# Design review: a minibinder against TsaE

The target was the tRNA threonylcarbamoyladenosine biosynthesis protein TsaE, from the Terrabacteria group.

Target sequence: METYQLRNEAETISFGERIGAFLKPNDVIILDGDLGAGKTTLTKGIAKSLGIQRYVKSPTYTIVHEYRDGRIPLFHIDAYRLEEGGADDIGFDEYFDGNGVMVVEWPQYIEEYLPEEYLKIALDLNSDNTQRFLTVEPNGARYEKIEQAIEDEVNGR

Starting binder sequence: SERERRELIREFEELLADAKELLSEIRAHPEAGSPKLRELRQHAEYMINRVNMILAELEGGAEVDFEQVRRILRLIQRRFRETKRAFQ

Predicted structure:
Amino acid sequence: METYQLRNEAETISFGERIGAFLKPNDVIILDGDLGAGKTTLTKGIAKSLGIQRYVKSPTYTIVHEYRDGRIPLFHIDAYRLEEGGADDIGFDEYFDGNGVMVVEWPQYIEEYLPEEYLKIALDLNSDNTQRFLTVEPNGARYEKIEQAIEDEVNGR
Amino acid sequence: SERERRELIREFEELLADAKELLSEIRAHPEAGSPKLRELRQHAEYMINRVNMILAELEGGAEVDFEQVRRILRLIQRRFRETKRAFQ
């Protein structure tokens, strides 16, 4: 796993675009980290790389946000609001097999639906909130290759 | 109804105040930087953010399914109690 410092919003968007360039249908990203560290901005970058023109979160009551106007659909899941037993009503198995890219926040609330392999991205702030860090944590051979490809791009300058 | 809307706003405002107090206590704790308390801080911050978004929709007069909003209130209240219990 590797950690990268992000200096501003533009770098966060660019990193999301870099990640998105390697994604294929049914890839799963676990998105973790501090509020305000850039999770939405990173996801906007991923969406941009997938050709999604309008990444606008709908009102707060939706657990799954679907964006289907790009080359690969993007399904953004915020599981924090999931009621116990409510996952079956949502149909998460359809999303995970839906040929889209999954971006999942609060995965512990849908743990039984998660695949064994995924790419974890953590966005964190330092103690005084002046520095942002992005950590890439691959789980599985495919995602290890993606992490290596990302690192090669960054270091090949 | 408008009565339901006002009741929900009041309940979310109470939850917001409680979550802000908990967040303040977590941040003031001598071990606030520990992994456990960092996780509890993230829960409290998330709750505050979501409650503020819901309040903005309710106060703005948005058409909402009040039954669904009440279920969300109960869920966030449960998450709050779990976080507070873990902090204590």

All structures and outcomes here were predicted rather than measured, and real binding may differ.

## Binder helices 2 and 3

With R38S/H43G, predicted binding weakened relative to the starting design, which remained the reference. The model could not place the binder reliably before or after these helix 2 swaps, so no contact explained the decline.

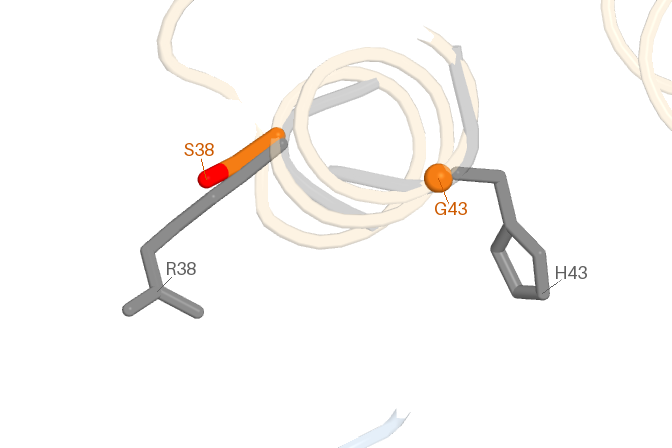
R38S/H43G, with the old binder overlaid on the new pose, old side chains gray and new ones orange; target residues, blue in other close-ups, are too distant to appear. The close-ups each come from a single predicted structure, whose polar contacts are dashed; some don't hold up in repeat predictions, and the text doesn't count them.

E57D in the binder left predicted binding about as it was. The shorter acid grazed target P59 and Y61, but the reference offered no dependable pose for comparison. The swap was not kept.

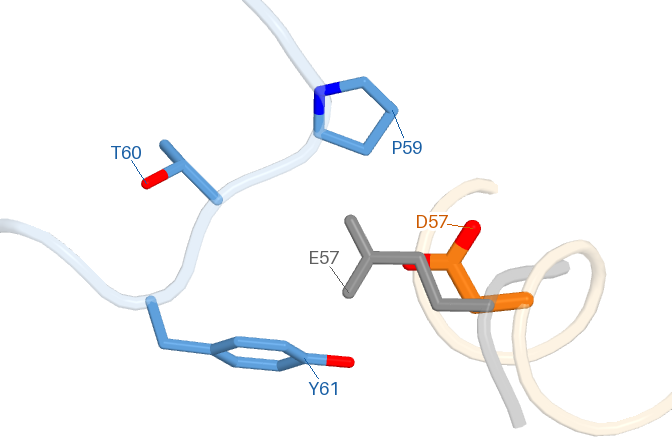
E57D beside target P59, T60 and Y61.

The next candidate was L75I/R79M, and predicted affinity worsened. These helix 3 swaps added a beta-branched side chain and removed a positive charge, but docking stayed too uncertain to suggest a cause. Both were dropped.

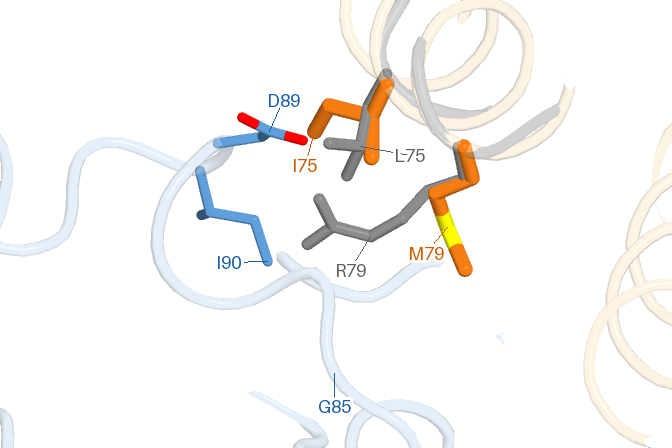
L75I/R79M near target G85, D89 and I90, with the old binder overlaid on the new pose.

## Around target L35 and T60

The E45D/N49H variant's predicted grip on the target was tighter than before. A defined pose emerged, with binder D45 and H49 both resting against target L35. The histidine ring plausibly offered that leucine a broader surface, although neither swap was tested alone. This candidate became the reference.

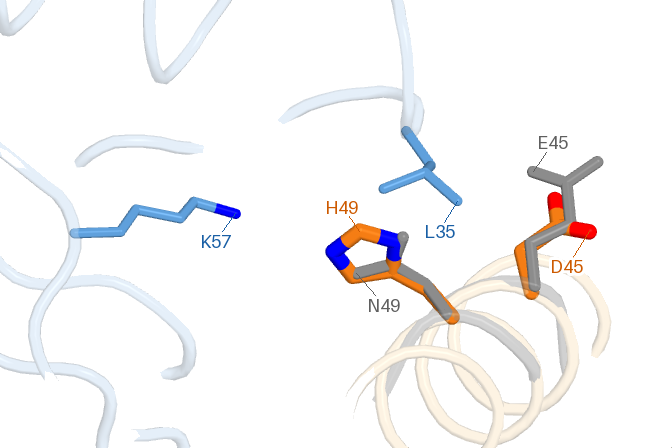
E45D/N49H beside target L35 and K57.

The model said I54A left the interface about as strong. Binder I54 had leaned on target T60, whereas alanine made no consistent contact, suggesting that this packing contributed little at that stage. The reference kept its isoleucine.

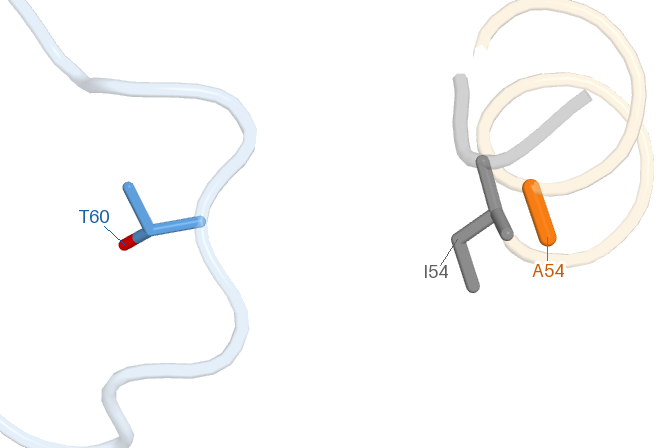
I54A beside target T60.

The M53E/I54L variant was predicted to bind better, and both swaps were carried forward. Binder M53 had packed against target T60, while E53 only brushed T60 and R81. Binder L54 preserved the T60 contact, and binder R78 newly reached target E84. An acid near the target's arginine may have helped, as may a small shift in packing.

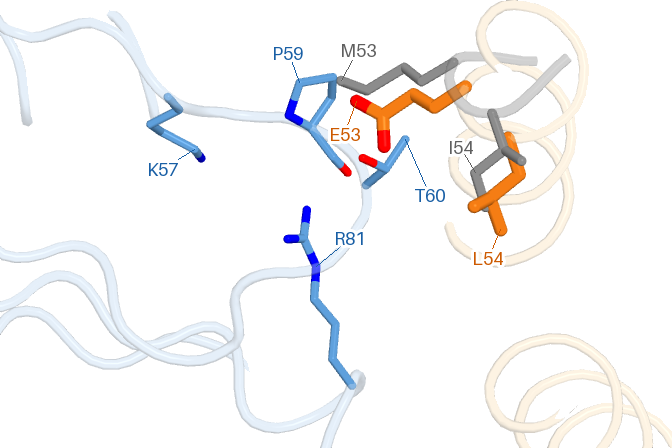
M53E/I54L with target K57, P59, T60 and R81.

## Between target T60 and R81

With R50W, predicted binding improved. Binder R50 had hydrogen-bonded to the backbone of target T60 and lain against T60 and R81, putting like charges together. Tryptophan kept the backbone bond and settled against target Y80 and R81, probably relieving repulsion while adding aromatic surface. Binder H43 also gained packing with target Y80, and binder E53 formed a salt bridge with target R81, although binder R38 lost its bridge to target D34. W50 joined the reference.

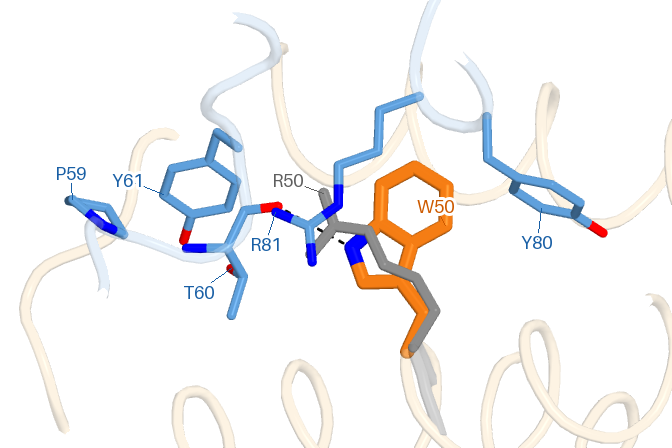
R50W among target P59, T60, Y61, Y80 and R81.

E39N/E53S in the binder strengthened predicted binding and was adopted. Position 39 gave up a faint contact with target Q108. Serine at 53 surrendered the salt bridge to target R81 and only skimmed target P59 and T60. Meanwhile, binder E57 gained packing against target Y61, and binder H43 lost touch with target Y109. A smaller residue at 53 may have let the helix seat better, but the swaps' effects could not be separated.

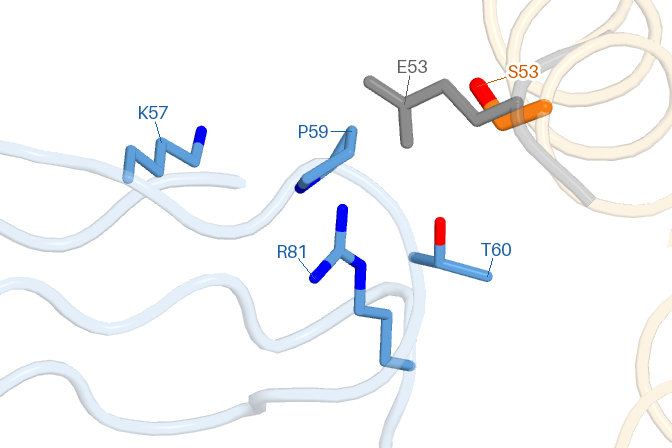
E53S with target K57, P59, T60 and R81.

Next came Q68F/I72F, and predicted affinity fell sharply. Both original binder residues had rested on target Y61; F68 stayed there, while F72 met target R81. Binder Y46 lost its hydrogen bond to R81, binder W50 lost its bond to the target T60 backbone, and Y46 took over from binder D45 against target L35. The added bulk on helix 3 appeared to disturb helix 2, and the candidate was rejected.

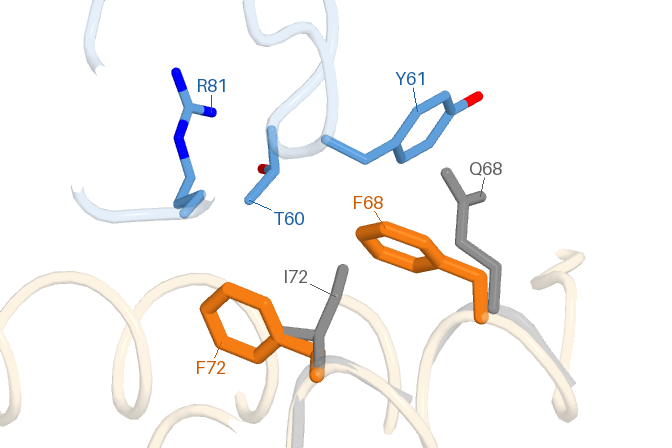
Q68F/I72F beside target T60, Y61 and R81.

The Q42K/W50F variant's modelled grip was far looser than the reference's, so it was set aside. Binder position 42 traded a hydrogen bond to target D34 for packing against target G33 and a salt bridge to D124. Binder F50 touched target T60, Y61, Y80 and R81, but lacked the ring NH needed to bond to the T60 backbone. Binder E57 picked up a bond to that backbone, yet binder R38, H43 and Y46 lost interactions with target D124, Y80 and D78, respectively. From this candidate alone, either swap could have been responsible.

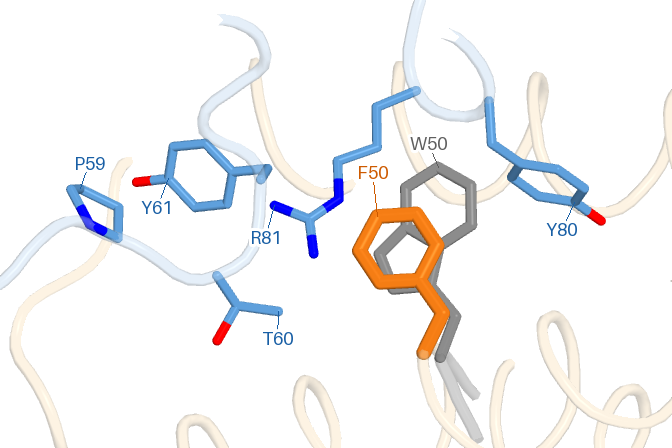
W50F among target P59, T60, Y61, Y80 and R81.

## Target D78 to E83 and the P59 loop

The model said S53R/L75M greatly weakened the interface, and neither swap was kept. Binder R53 gained a hydrogen bond to the backbone of target S58 but brought positive charge close to target R81, and binder E57 stopped packing against target Y61. Binder M75 contacted target R81 and E83 just as leucine had, making repulsion at 53 the more obvious, though unproven, explanation.

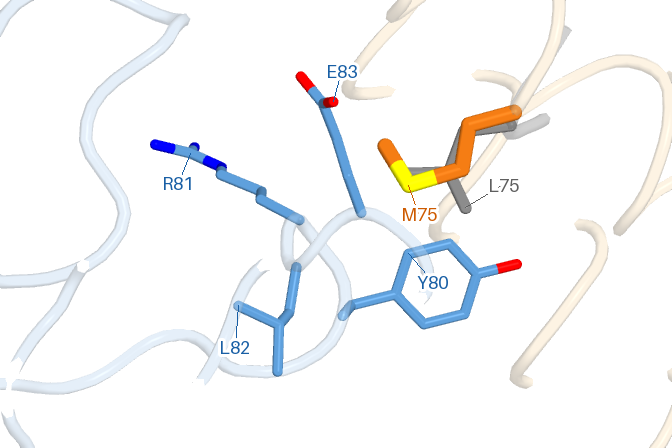
L75M beside target Y80, R81, L82 and E83.

The R38F/Y46F variant was predicted to bind far worse and was discarded. Binder position 38 exchanged a salt bridge with target D124 for packing against target D34. Binder F46 still lay against target Y80 and W106, but without the hydroxyl it lost the hydrogen bonds to target D78 and R81. Binder Q42 also lost its bond to D34, while binder S53 gained one to target T60. Both swaps stripped polar partners from charged target residues, a likely cost.

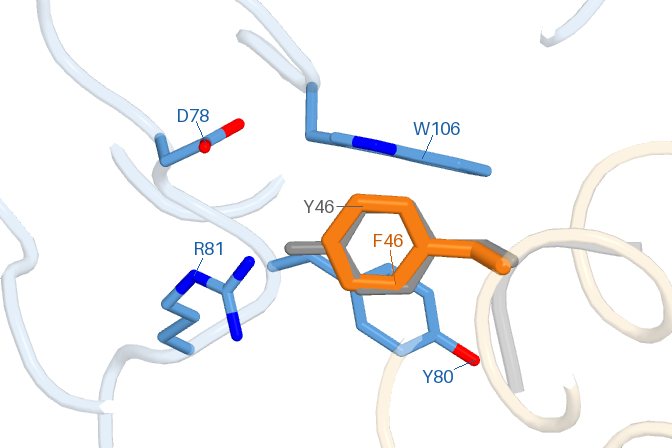
Y46F among target D78, Y80, R81 and W106.

With L75Y, predicted binding weakened greatly, so leucine stayed. The tyrosine retained contact with target R81 and E83, added packing against L82 and hydrogen-bonded to the target backbone at Y80 and L82. However, binder L54 and E57 both lost their hold on target Y61. The larger ring may have tilted the binder, sacrificing more at that loop than it gained locally.

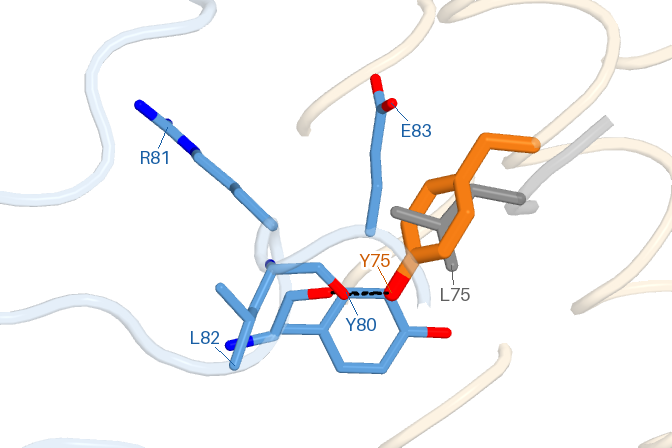
L75Y beside target Y80, R81, L82 and E83.

M47I/S53L in the binder severely weakened predicted binding and was not retained. Binder I47 packed against target Y80 as methionine had, and binder L53 rested on target P59, where serine had only grazed P59 and T60. These contacts did not explain so large a loss.

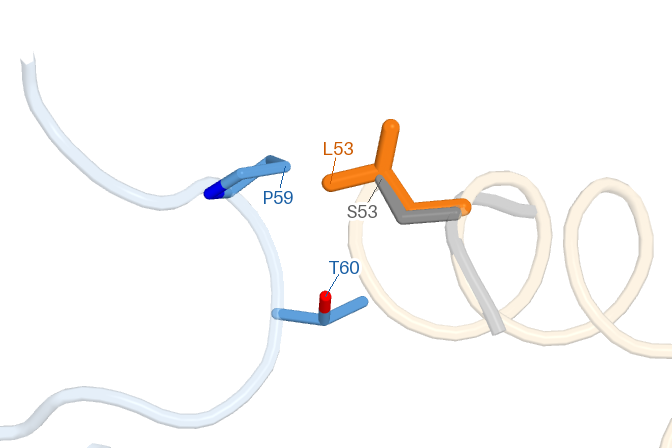
S53L beside target P59 and T60.

## The target's D32 to L35 loop, Y61 and Y80

For Q42K/L54I, predicted affinity was roughly maintained, and the reference stood. Binder K42 replaced the hydrogen bond to target D34 with salt bridges to target D32 and D124 and packing against G33. Binder I54 kept contact with target T60 but not Y61, and binder S53 gained a hydrogen bond to T60. Since lysine was tolerated here, W50F became the likelier cause of the earlier Q42K/W50F decline.

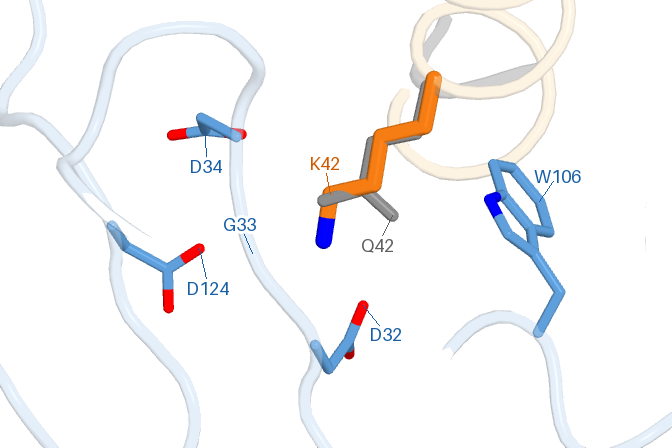
Q42K with target D32, G33, D34, W106 and D124.

The E57R/R79I variant's expected grip was far looser, and the pair was dropped. Binder E57 had hydrogen-bonded to and packed against target T60 and Y61. Binder R79 had bonded to the target backbone at Y80 and L82 while lying against Y80 and Y109. With both replaced, the model no longer settled on a trustworthy pose, perhaps because each helix had lost an anchor.

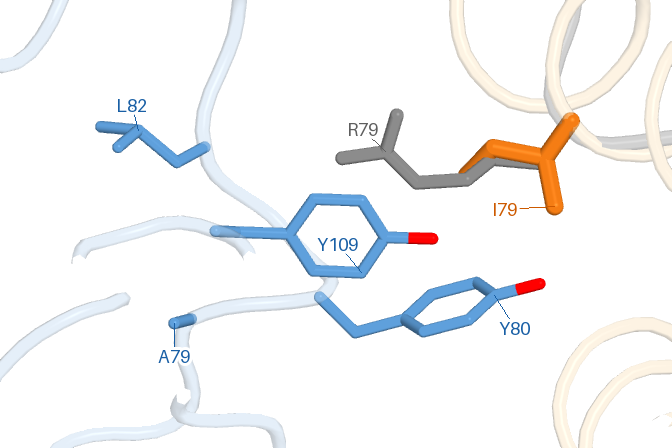
R79I near target A79, Y80, L82 and Y109, with the variant overlaid on the earlier design's pose.

The model said H49F/Q68M weakened the interface, leaving the reference unchanged. Binder F49 still met target L35 and binder M68 still met target Y61, but binder E57 lost its packing against Y61. That indirect loss may have mattered, since the swapped residues' own contacts offered no explanation.

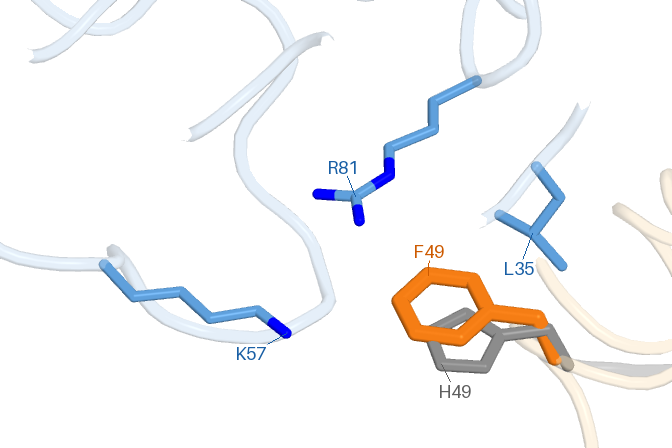
H49F beside target L35, K57 and R81.

## The interface as a whole

The best design was the reference established by E39N/E53S. It carried E39N/E45D/N49H/R50W/M53S/I54L relative to the start and was predicted to bind far better, with a confidently modelled interface.

Final binder sequence: SERERRELIREFEELLADAKELLSEIRAHPEAGSPKLRNLRQHADYMIHWVNSLLAELEGGAEVDFEQVRRILRLIQRRFRETKRAFQ

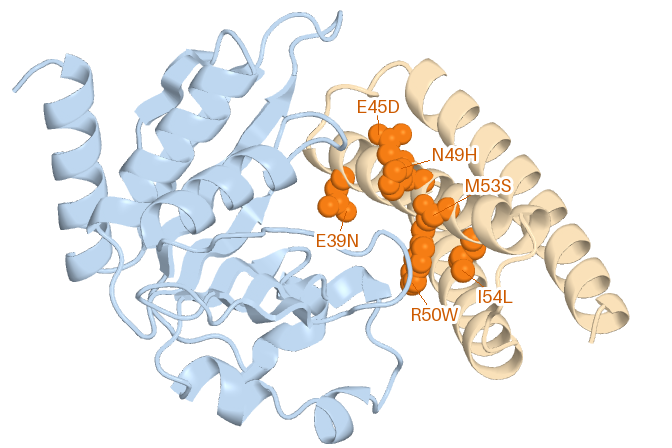
The final complex, with the target pale blue, the binder pale orange and side chains that differ from the start as orange spheres.

The predictions favored a binder core of aromatics that could also donate hydrogen bonds: Y46 toward target D78 and R81, and W50 toward the target T60 backbone. Both joined binder H43 and M47 around target Y80. Of the improvements, only R50W was isolated. Binder E57 supplied an acid to bond with target T60 and Y61, while binder L54, Q68 and I72 packed around Y61, and binder D45 and H49 covered target L35.

At the edges, the favored design paired binder R38, R41, R71 and R78 with target D124, D34, E83 and E84, respectively, although R41, R71 and R78 were never varied. Binder R79 held the target backbone, leucine suited binder position 75, and a small serine featured at 53. Binder positions 42 and 54 appeared more forgiving.

The predictions argued against positive charge near target R81, removing hydrogen-bonding groups at binder 46, 50 or 79, reversing the charge at 57, and bulky aromatics at 68, 72 or 75, though most of that evidence came from paired swaps. They favored preserving the hold on target T60 and Y61 over adding contacts elsewhere.